Q: The target is a DUF3168 domain-containing protein from Acetobacteraceae.

Target sequence: MRRNLMVLTLLAALPAEAVANTAFCGALRQVVAAAESRFDSLPLARHAIPGSLEERRGVMQSASGQPHGVLYAVMFRHDARQQPNPVRERFAALQREIGQCLTEASTLGVTEGQGGALARWQTPYAVVGLRRADGGQELADSQIELSVASRW

Starting minibinder sequence: MEYSLSFDKEKKIYKLKYEKDGKKIEKEFDAKKNSPNTVQKASAKLIGDPNVRLVPFGDGEFFIFITEEQ

Modelled complex:
């Protein structure tokens, strides 16, 4: 009985992760493609990104007055004071998934700093951002946030 | 009320423009000492809205996006 649990664990890790990556990638590519229309071409569902905890869409104006679409999603939340805190591992995994998914994107690099990180990718029509907020001694949650903003 | 954040690559400065009590205010952050996450937290405090988020949309450019509508 106890030995069978280890075998089941290995099997569950491979198939579930492959399916999750495909679903996330397909949705992310759809969102990135929709940036040109400021997300008007996306379905009217509350969540365009599988696994997002919160999603919002908006139109923002640049300094020149040009409208840009923004899609914002919280992908992970954890009490920053509760150990273990997997936010760094989850960020690294999601960063790899996005990089593997957006094969035509150029990386704009990762800015590490006090309390977090920001990874960015640029496509012809969008900038994709992945932000890790570690939380703090006096602050609530660590978070991972995904954004897609139209370039034009 | 109008909010903007820009990044000057040559000076390595983030510049936040916001309005408080009818007065337009500008605040600069040295990018050598402040990460985007630090600037976001400071901007949220200065604006007085914890739901402020910085959303990248260009090379060094960010929108100030409000995530909650409570």
């Amino acid at each position: 009985m106890r030995r069978n649990l280890m075998v089941l664990t290995l099997l569950a890790a491979l198939p579930a992760e492959a399916v999750a990556n495909t679903a996330f990638c397909g949705a992310l590519r759809q969102v990135v493609a929709a940036a040109e229309s400021r997300f008007d071409s996306l379905p009217l569902a509350r969540h365009a990104i599988p696994g997002s905890l919160e999603e919002r869409r908006g139109v923002m104006q640049s300094a020149s007055g040009q409208p840009h679409g923004v899609l914002y999603a919280v992908m992970f939340r954890h009490d920053a004071r509760q150990q273990p805190n997997p936010v760094r591992e989850r960020f690294a995994a999601l960063q790899r998934e996005i990089g593997q998914c957006l094969t035509e994107a150029s990386t704009l690099g990762v800015t590490e700093g006090q309390g977090g990180a920001l990874a960015r990718w640029q496509t012809p029509y969008a900038v994709v951002g992945l932000r890790r907020a570690d939380g703090g001694q006096e602050l609530a949650d660590s978070q991972i946030e995904l954004s897609v903003a139209s370039r034009w | 009320m109008e909010y903007s954040l820009s990044f000057d690559k040559e000076k390595k400065i983030y510049k936040l423009k916001y309005e408080k009590d009818g007065k337009k205010i500008e605040k600069e952050f040295d990018a050598k000492k402040n990460s985007p996450n630090t600037v976001q937290k400071a901007s949220a405090k200065l604006i007085g809205d914890p739901n402020v988020r910085l959303v990248p949309f260009g090379d060094g450019e960010f929108f100030i996006f409000i995530t909650e509508e409570q």

A: All structures and binding effects here are computed predictions, not measurements.

Q: Is the binder with p.Val52Pro and p.Glu69Ala predicted to be a stronger partner than the starting design?

A: No, a far weaker one, with no reliable placement on the target. Binder Val52 has no lasting contact, and Glu69 only grazes target Arg56. Proline lacks a backbone NH and could disrupt the fourth strand, where Val52 sits, but neither mutation is tested alone.

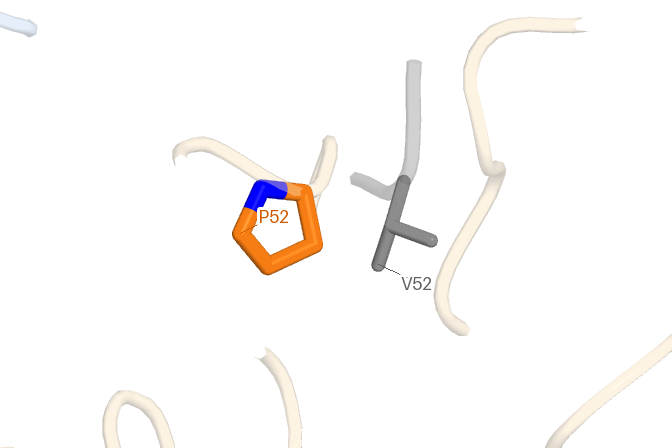
Binder p.Val52Pro, with the old side chain gray and the new one orange; target residues, blue in these close-ups, are too distant to appear. Here and below, any dashes link polar atoms that lie close in one sampled model; the text goes by what most predictions agree on, which may be fewer bonds.

Q: How does p.Thr38Glu affect predicted recognition of the target?

A: Recognition improves. Thr38, in the binder's first helix, only brushes target Gln114, whereas glutamate hydrogen-bonds to that loop residue's backbone, probably thanks to its longer reach. Binder Asn37 also gains a hydrogen bond to the backbone of target Ala117. This variant becomes the running best.

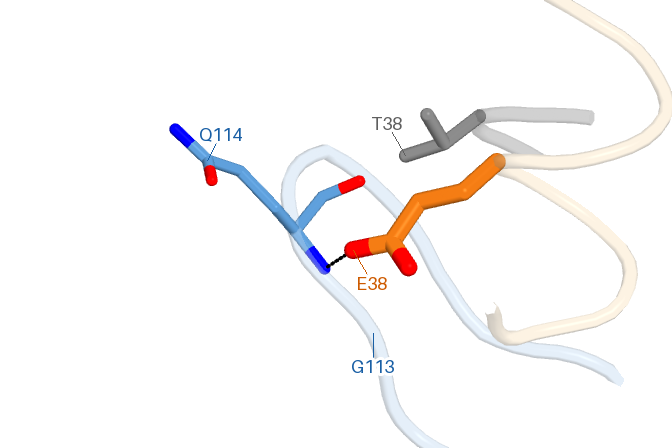
Binder p.Thr38Glu with target Gly113 and Gln114.

Q: Could p.Ala44Leu with p.Gly58Glu give a tighter hold in the model?

A: No, a far looser hold. Binder Ala44, in the first helix, has no regular contact, and leucine merely skims target Arg131. Binder Gly58 lies lightly against target Leu108 and Val127, while glutamate presses on Val127 and forms a salt bridge with target Arg151. Binder Pro56 and Phe57 gain contacts, but Pro36 and Asn37 lose some, suggesting that the strand gains at the helix's expense.

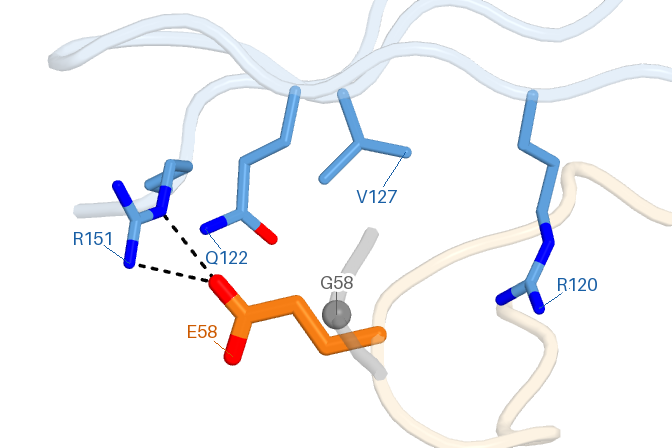
Binder p.Gly58Glu with target Arg120, Gln122, Val127 and Arg151.

Q: Claim: the variant with p.Leu54Phe and p.Gly60Asn is predicted to bind about as well as the running best. True or false?

A: False; it is predicted to bind far worse, and its position on the target is uncertain. Binder Leu54, in the fourth strand, only grazes target Arg131, as binder Gly60, in a loop, does target Arg120. Such slight contacts do not explain the drop or show which mutation is responsible.

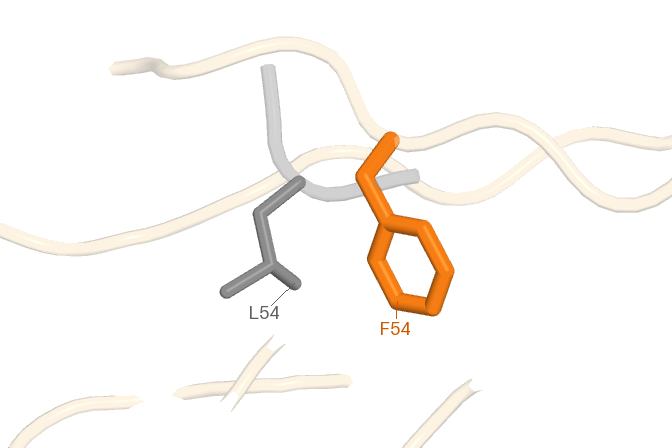
Binder p.Leu54Phe, with no target residue near enough to draw.

Q: Do p.Pro36Trp and p.Phe57Asp make a stronger predicted partner?

A: No, a much weaker one, without a dependable binding arrangement. Binder Pro36 nestles against target Thr111 and Leu118, and binder Phe57 against target His68. Tryptophan may be too bulky for the first site, and aspartate replaces an aromatic surface with a small charged group at the second. Either could be costly.

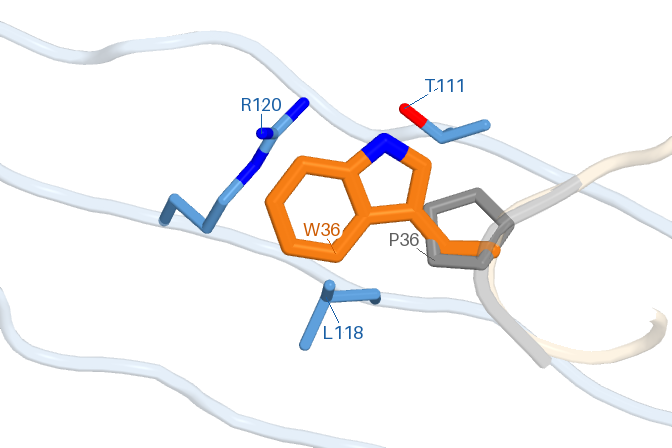
Binder p.Pro36Trp, overlaid on the earlier design's pose, with target Thr111, Leu118 and Arg120.

Q: What does p.Phe65Leu do to predicted recognition?

A: Recognition suffers badly. Phe65, in the binder's fifth strand, spans target Arg56, Met60, Val70 and Tyr72. Leucine keeps only Tyr72, and binder Glu38 loses its hydrogen bond to target Gln114. Hydrophobicity alone seems insufficient, as this patch appears to need the broad phenyl ring.

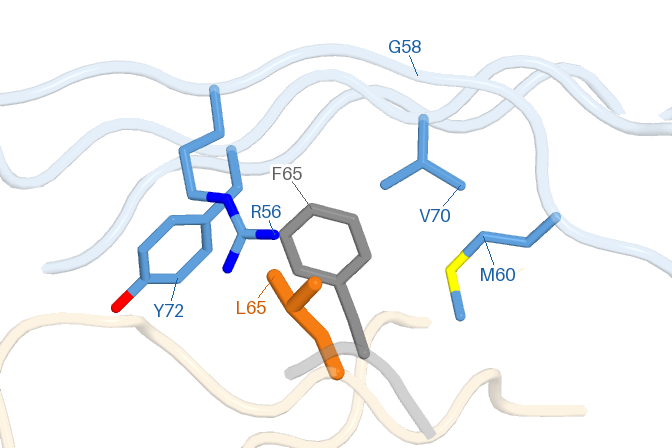
Binder p.Phe65Leu with target Arg56, Met60, Val70 and Tyr72.

Q: Could p.Val55Arg and p.Phe57Met tighten the modelled hold?

A: No, it is far looser, with no convincing fit to the target. Binder Val55 rests on target Val70 and Ser147, a spot that may not accommodate a long, charged arginine. Methionine removes the binder ring that meets target His68. Both replacements of Phe57 fare badly, but each has a companion mutation that could be responsible.

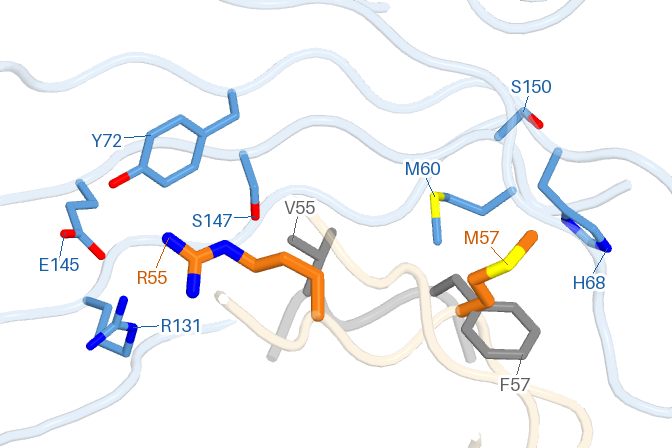
Binder p.Val55Arg and p.Phe57Met, overlaid on the earlier design's pose, with target residues including Met60, His68, Tyr72 and Ser147.

Q: Claim: p.Ala44Leu alone leaves predicted binding about equal to the running best. True or false?

A: False; predicted binding is far worse, and the complex cannot be modelled with confidence. Binder Ala44 has no persistent target contact to lose. A larger side chain might disturb how the helix sits against the rest of the binder, though the contacts cannot establish that.

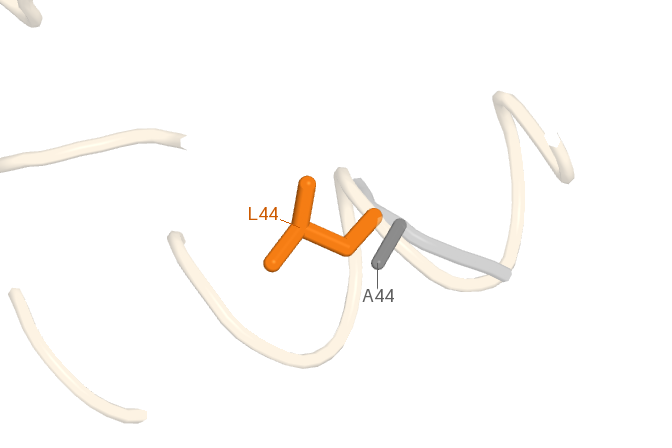
Binder p.Ala44Leu, overlaid on the earlier design's pose, with no target residue in range.

Q: With p.Glu38Asn and p.Phe65His, is the binder expected to be a stronger partner?

A: No, a far weaker one. The shorter binder Asn38 gives up the hydrogen bond and only brushes target Gln114. Binder His65, smaller and more polar than phenylalanine, keeps just a faint touch on target Met60. Binder Asn37 picks up target Ala133 but loses target Ala117, and binder Val55 leaves target Ser147. Both mutations plausibly contribute.

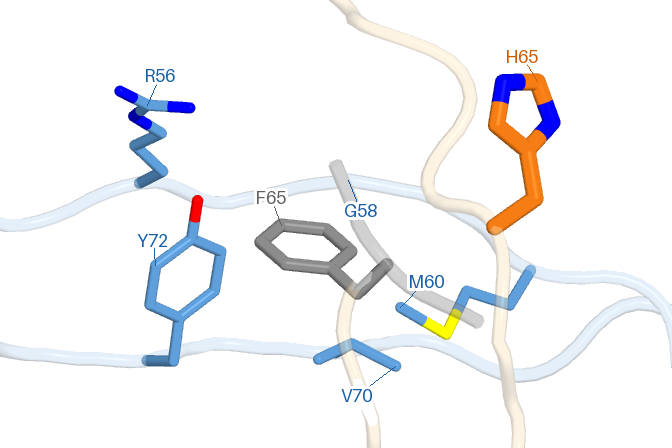
Binder p.Phe65His with target Arg56, Met60, Val70 and Tyr72.

Q: How do p.Gly60Asn and p.Glu69Lys affect modelled recognition?

A: Recognition improves greatly, and this variant becomes the running best, keeping Glu38. The contacts do not explain the gain: binder Asn60 grazes target Arg120 just as glycine does, and neither residue at binder position 69 engages the target steadily. Loop shape or overall charge might matter, but neither mutation can take the credit alone. Asn60 is tolerated here, which casts suspicion on Phe54 in their earlier pairing.

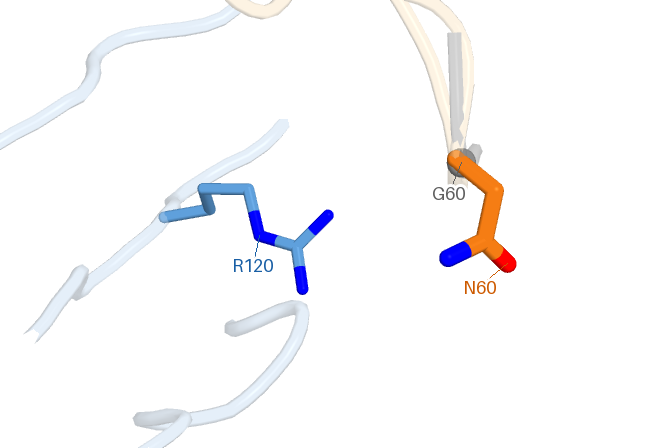
Binder p.Gly60Asn with target Arg120.

Q: Could p.Lys41Ala with p.Gly58Glu give a tighter predicted hold?

A: No, a much looser one. Binder position 41, in the first helix, has no sustained contact either way. Binder Glu58 again forms a salt bridge with target Arg151, and neighbouring Pro56 and Phe57 gain contacts. However, binder Pro36 leaves target Leu118, Asn37 swaps its bond to target Ala117 for one to Gly115, and Glu38 loses its bond to target Gln114.

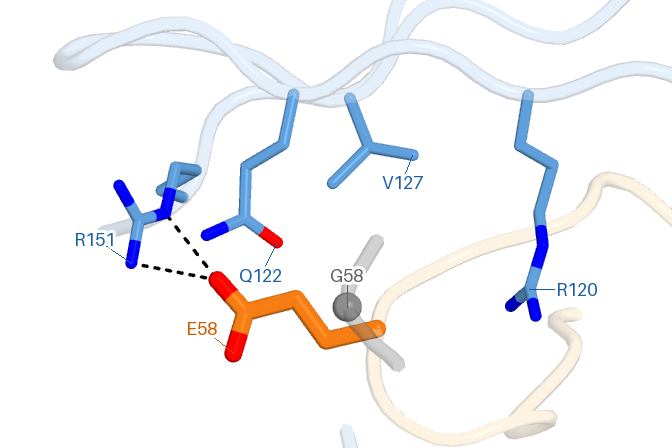
Binder p.Gly58Glu with target Arg120, Gln122, Val127 and Arg151.

Q: Claim: p.Gly58Glu by itself binds about as well as the running best in the model. True or false?

A: False; modelled binding is far worse, so this mutation is damaging without a companion. Binder Gly58 lightly meets target Leu108, Arg120, Gln122 and Val127. Glutamate pairs with target Arg151, but the binder's Asn37 and Glu38 lose their bonds to target Ala117 and Gln114, and its Gln40 leaves target Arg131. Making room for the side chain probably shifts the binder, at a cost the salt bridge cannot repay.

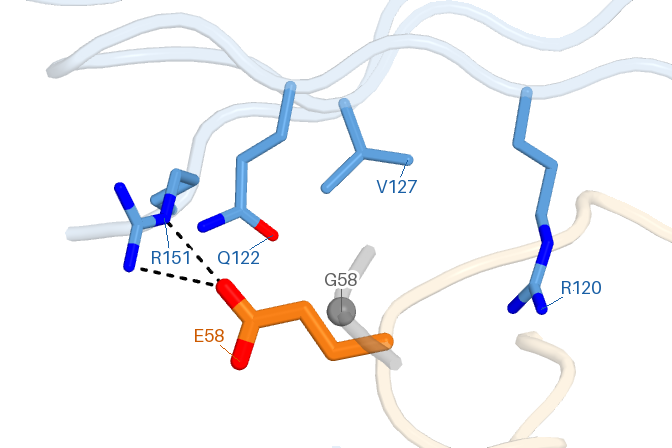
Binder p.Gly58Glu with target Arg151 and nearby Arg120, Gln122 and Val127.

Q: Does p.Ala44Leu make a stronger predicted partner now that Asn60 and Lys69 are present?

A: No, a far weaker one, again with no trustworthy placement. Binder Ala44 still has no regular target contact, so the cause is probably indirect, and the loop mutations do not compensate for it.

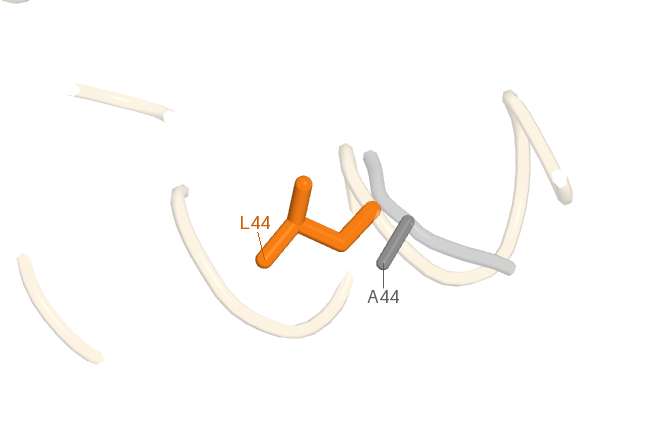
Binder p.Ala44Leu, overlaid on the earlier design's pose, with no target residue nearby.

Q: What happens to computed recognition when p.Ala44Leu is combined with p.Ile64Thr?

A: Recognition suffers severely, and the binding geometry is unresolved. Binder Ile64, in the fifth strand, only skims target Met60. Since Leu44 alone gives a similar result, this says little about threonine.

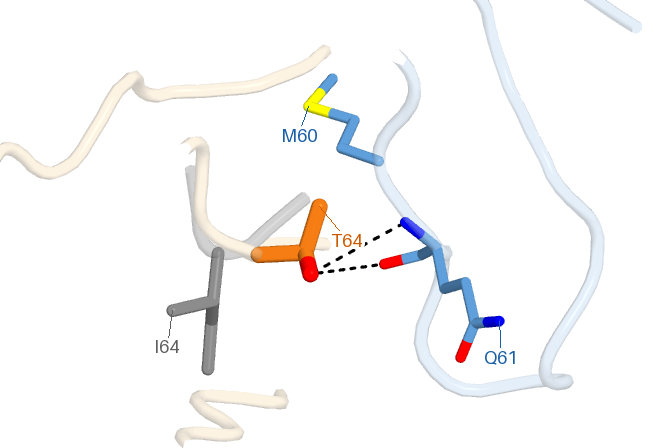
Binder p.Ile64Thr with target Met60 and Gln61.

Q: Could the reversion p.Glu38Thr tighten the predicted hold?

A: No, it loosens greatly. Binder Thr38 still lies against target Gln114 but lacks the hydrogen bond to its backbone. The binder's Phe57, Phe63 and Thr67 gain contacts with target Ser62, Gln61 and Arg56, respectively, without making up the loss. This supports the idea that glutamate's reach and carboxylate help anchor the helix.

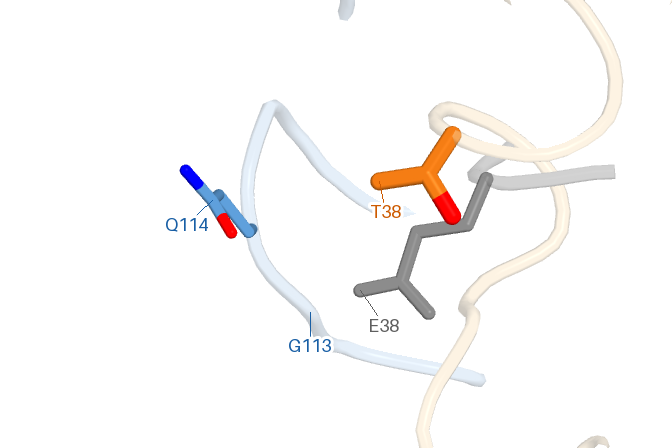
Binder p.Glu38Thr with target Gly113 and Gln114.

Q: Claim: p.Ile64Thr alone leaves predicted binding about the same. True or false?

A: False; the variant is predicted to bind far worse. Binder Thr64 actually makes more contact than isoleucine, settling against target Met60 and Gln61. Yet the binder's helix loses its hydrogen bonds to target Ala117 and Gln114, and binder Gln40 parts from target Arg131. The smaller, polar residue may alter how strand and helix sit together.

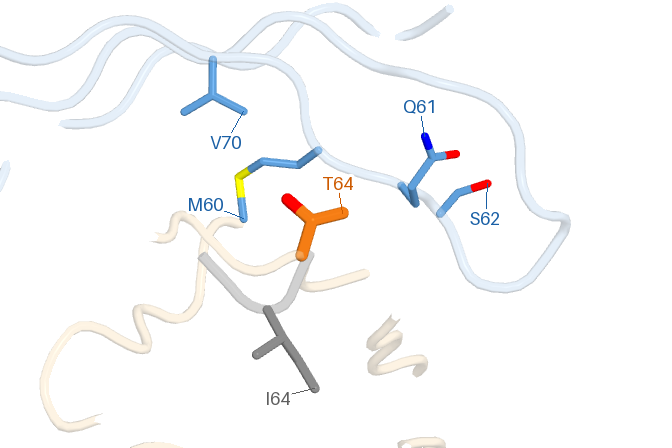
Binder p.Ile64Thr with target Met60, Gln61, Ser62 and Val70.

Q: Are p.Lys41His and p.Pro56Leu expected to give the target a stronger partner?

A: No, a much weaker one, with no well-defined complex. Binder Lys41 has no lasting contact, whereas binder Pro56 fits against target Arg120 and Val127. Losing that compact, rigid ring is a plausible cause, but the histidine cannot be ruled out.

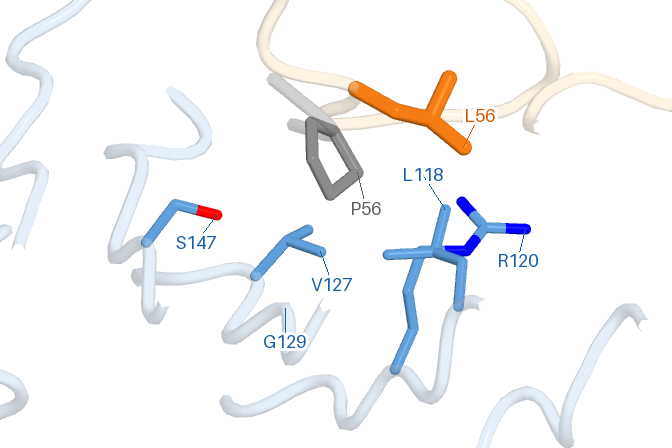
Binder p.Pro56Leu with target Leu118, Arg120, Val127, Gly129 and Ser147.

Q: How does p.Glu2Lys affect predicted recognition?

A: Recognition suffers greatly. Neither glutamate nor lysine at this position near the binder's N-terminus engages the target, so the contacts offer no explanation. Adding positive charge is evidently no general recipe.

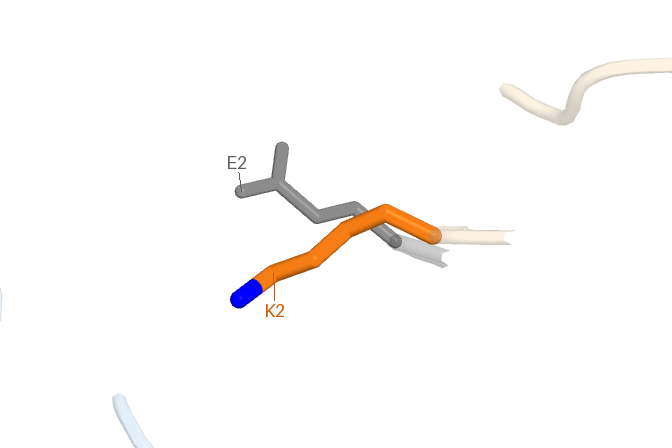
Binder p.Glu2Lys, with no target residue close enough to show.

Q: Could p.Lys41Arg and p.Gln70Glu give a tighter modelled hold?

A: No, the hold stays similar. Binder Arg41 adds a hydrogen bond to the backbone of target Gln114 that lysine does not make, while binder position 70, at the C-terminus, stays uninvolved. The extra bond brings no clear net gain in this pairing, and the running best is unchanged.

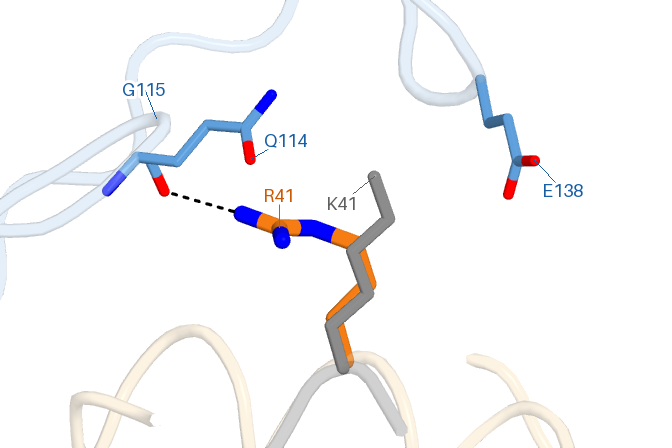
Binder p.Lys41Arg with target Gln114, Gly115 and Glu138.

Q: Which design comes out best overall?

A: The one carrying p.Thr38Glu, p.Gly60Asn and p.Glu69Lys. It is predicted to bind far better than the start, with a confidently modelled interface.

Final sequence: MEYSLSFDKEKKIYKLKYEKDGKKIEKEFDAKKNSPNEVQKASAKLIGDPNVRLVPFGDNEFFIFITEKQ

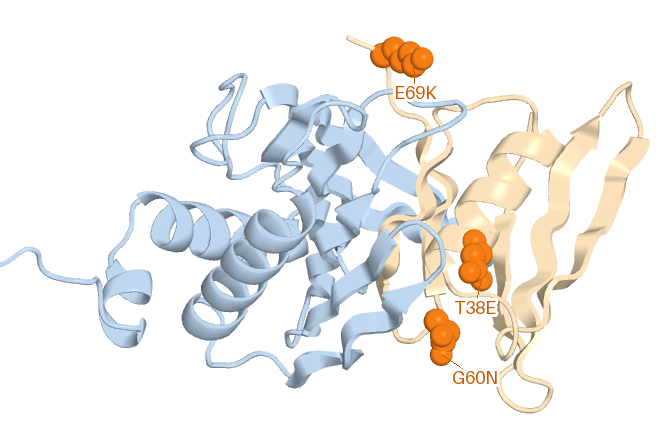
The final complex, with the target pale blue, the binder pale orange and the side chains that differ from the start as orange spheres.

Q: What does this target want from a binder?

A: The predictions favor a helix and strands that engage the target together. In the binder's helix, Pro36 meets target Thr111 and Leu118, Asn37 bonds to the backbone of target Ala117 and Arg132, and Gln40 rests on target Arg131. Position 38 favors glutamate, which bonds to the backbone of target Gln114, over the shorter threonine.

On the binder's strands, the predictions favor broad aromatic surfaces, most clearly Phe65 across target Arg56, Met60, Val70 and Tyr72. Binder Phe57, Phe62 and Phe63 add coverage, compact Val55 and Pro56 fit against the target's strands, and Arg53 pairs with target Glu145, though none of these is tested alone. Asn60 and Lys69 are favored as a pair, for unclear reasons.

The predictions disfavor smaller side chains at binder position 65, leucine at 44, glutamate at 58, threonine at 64 and lysine at 2. Above all, they argue against gaining a local contact, even a salt bridge, at the price of the helix's hold on the target.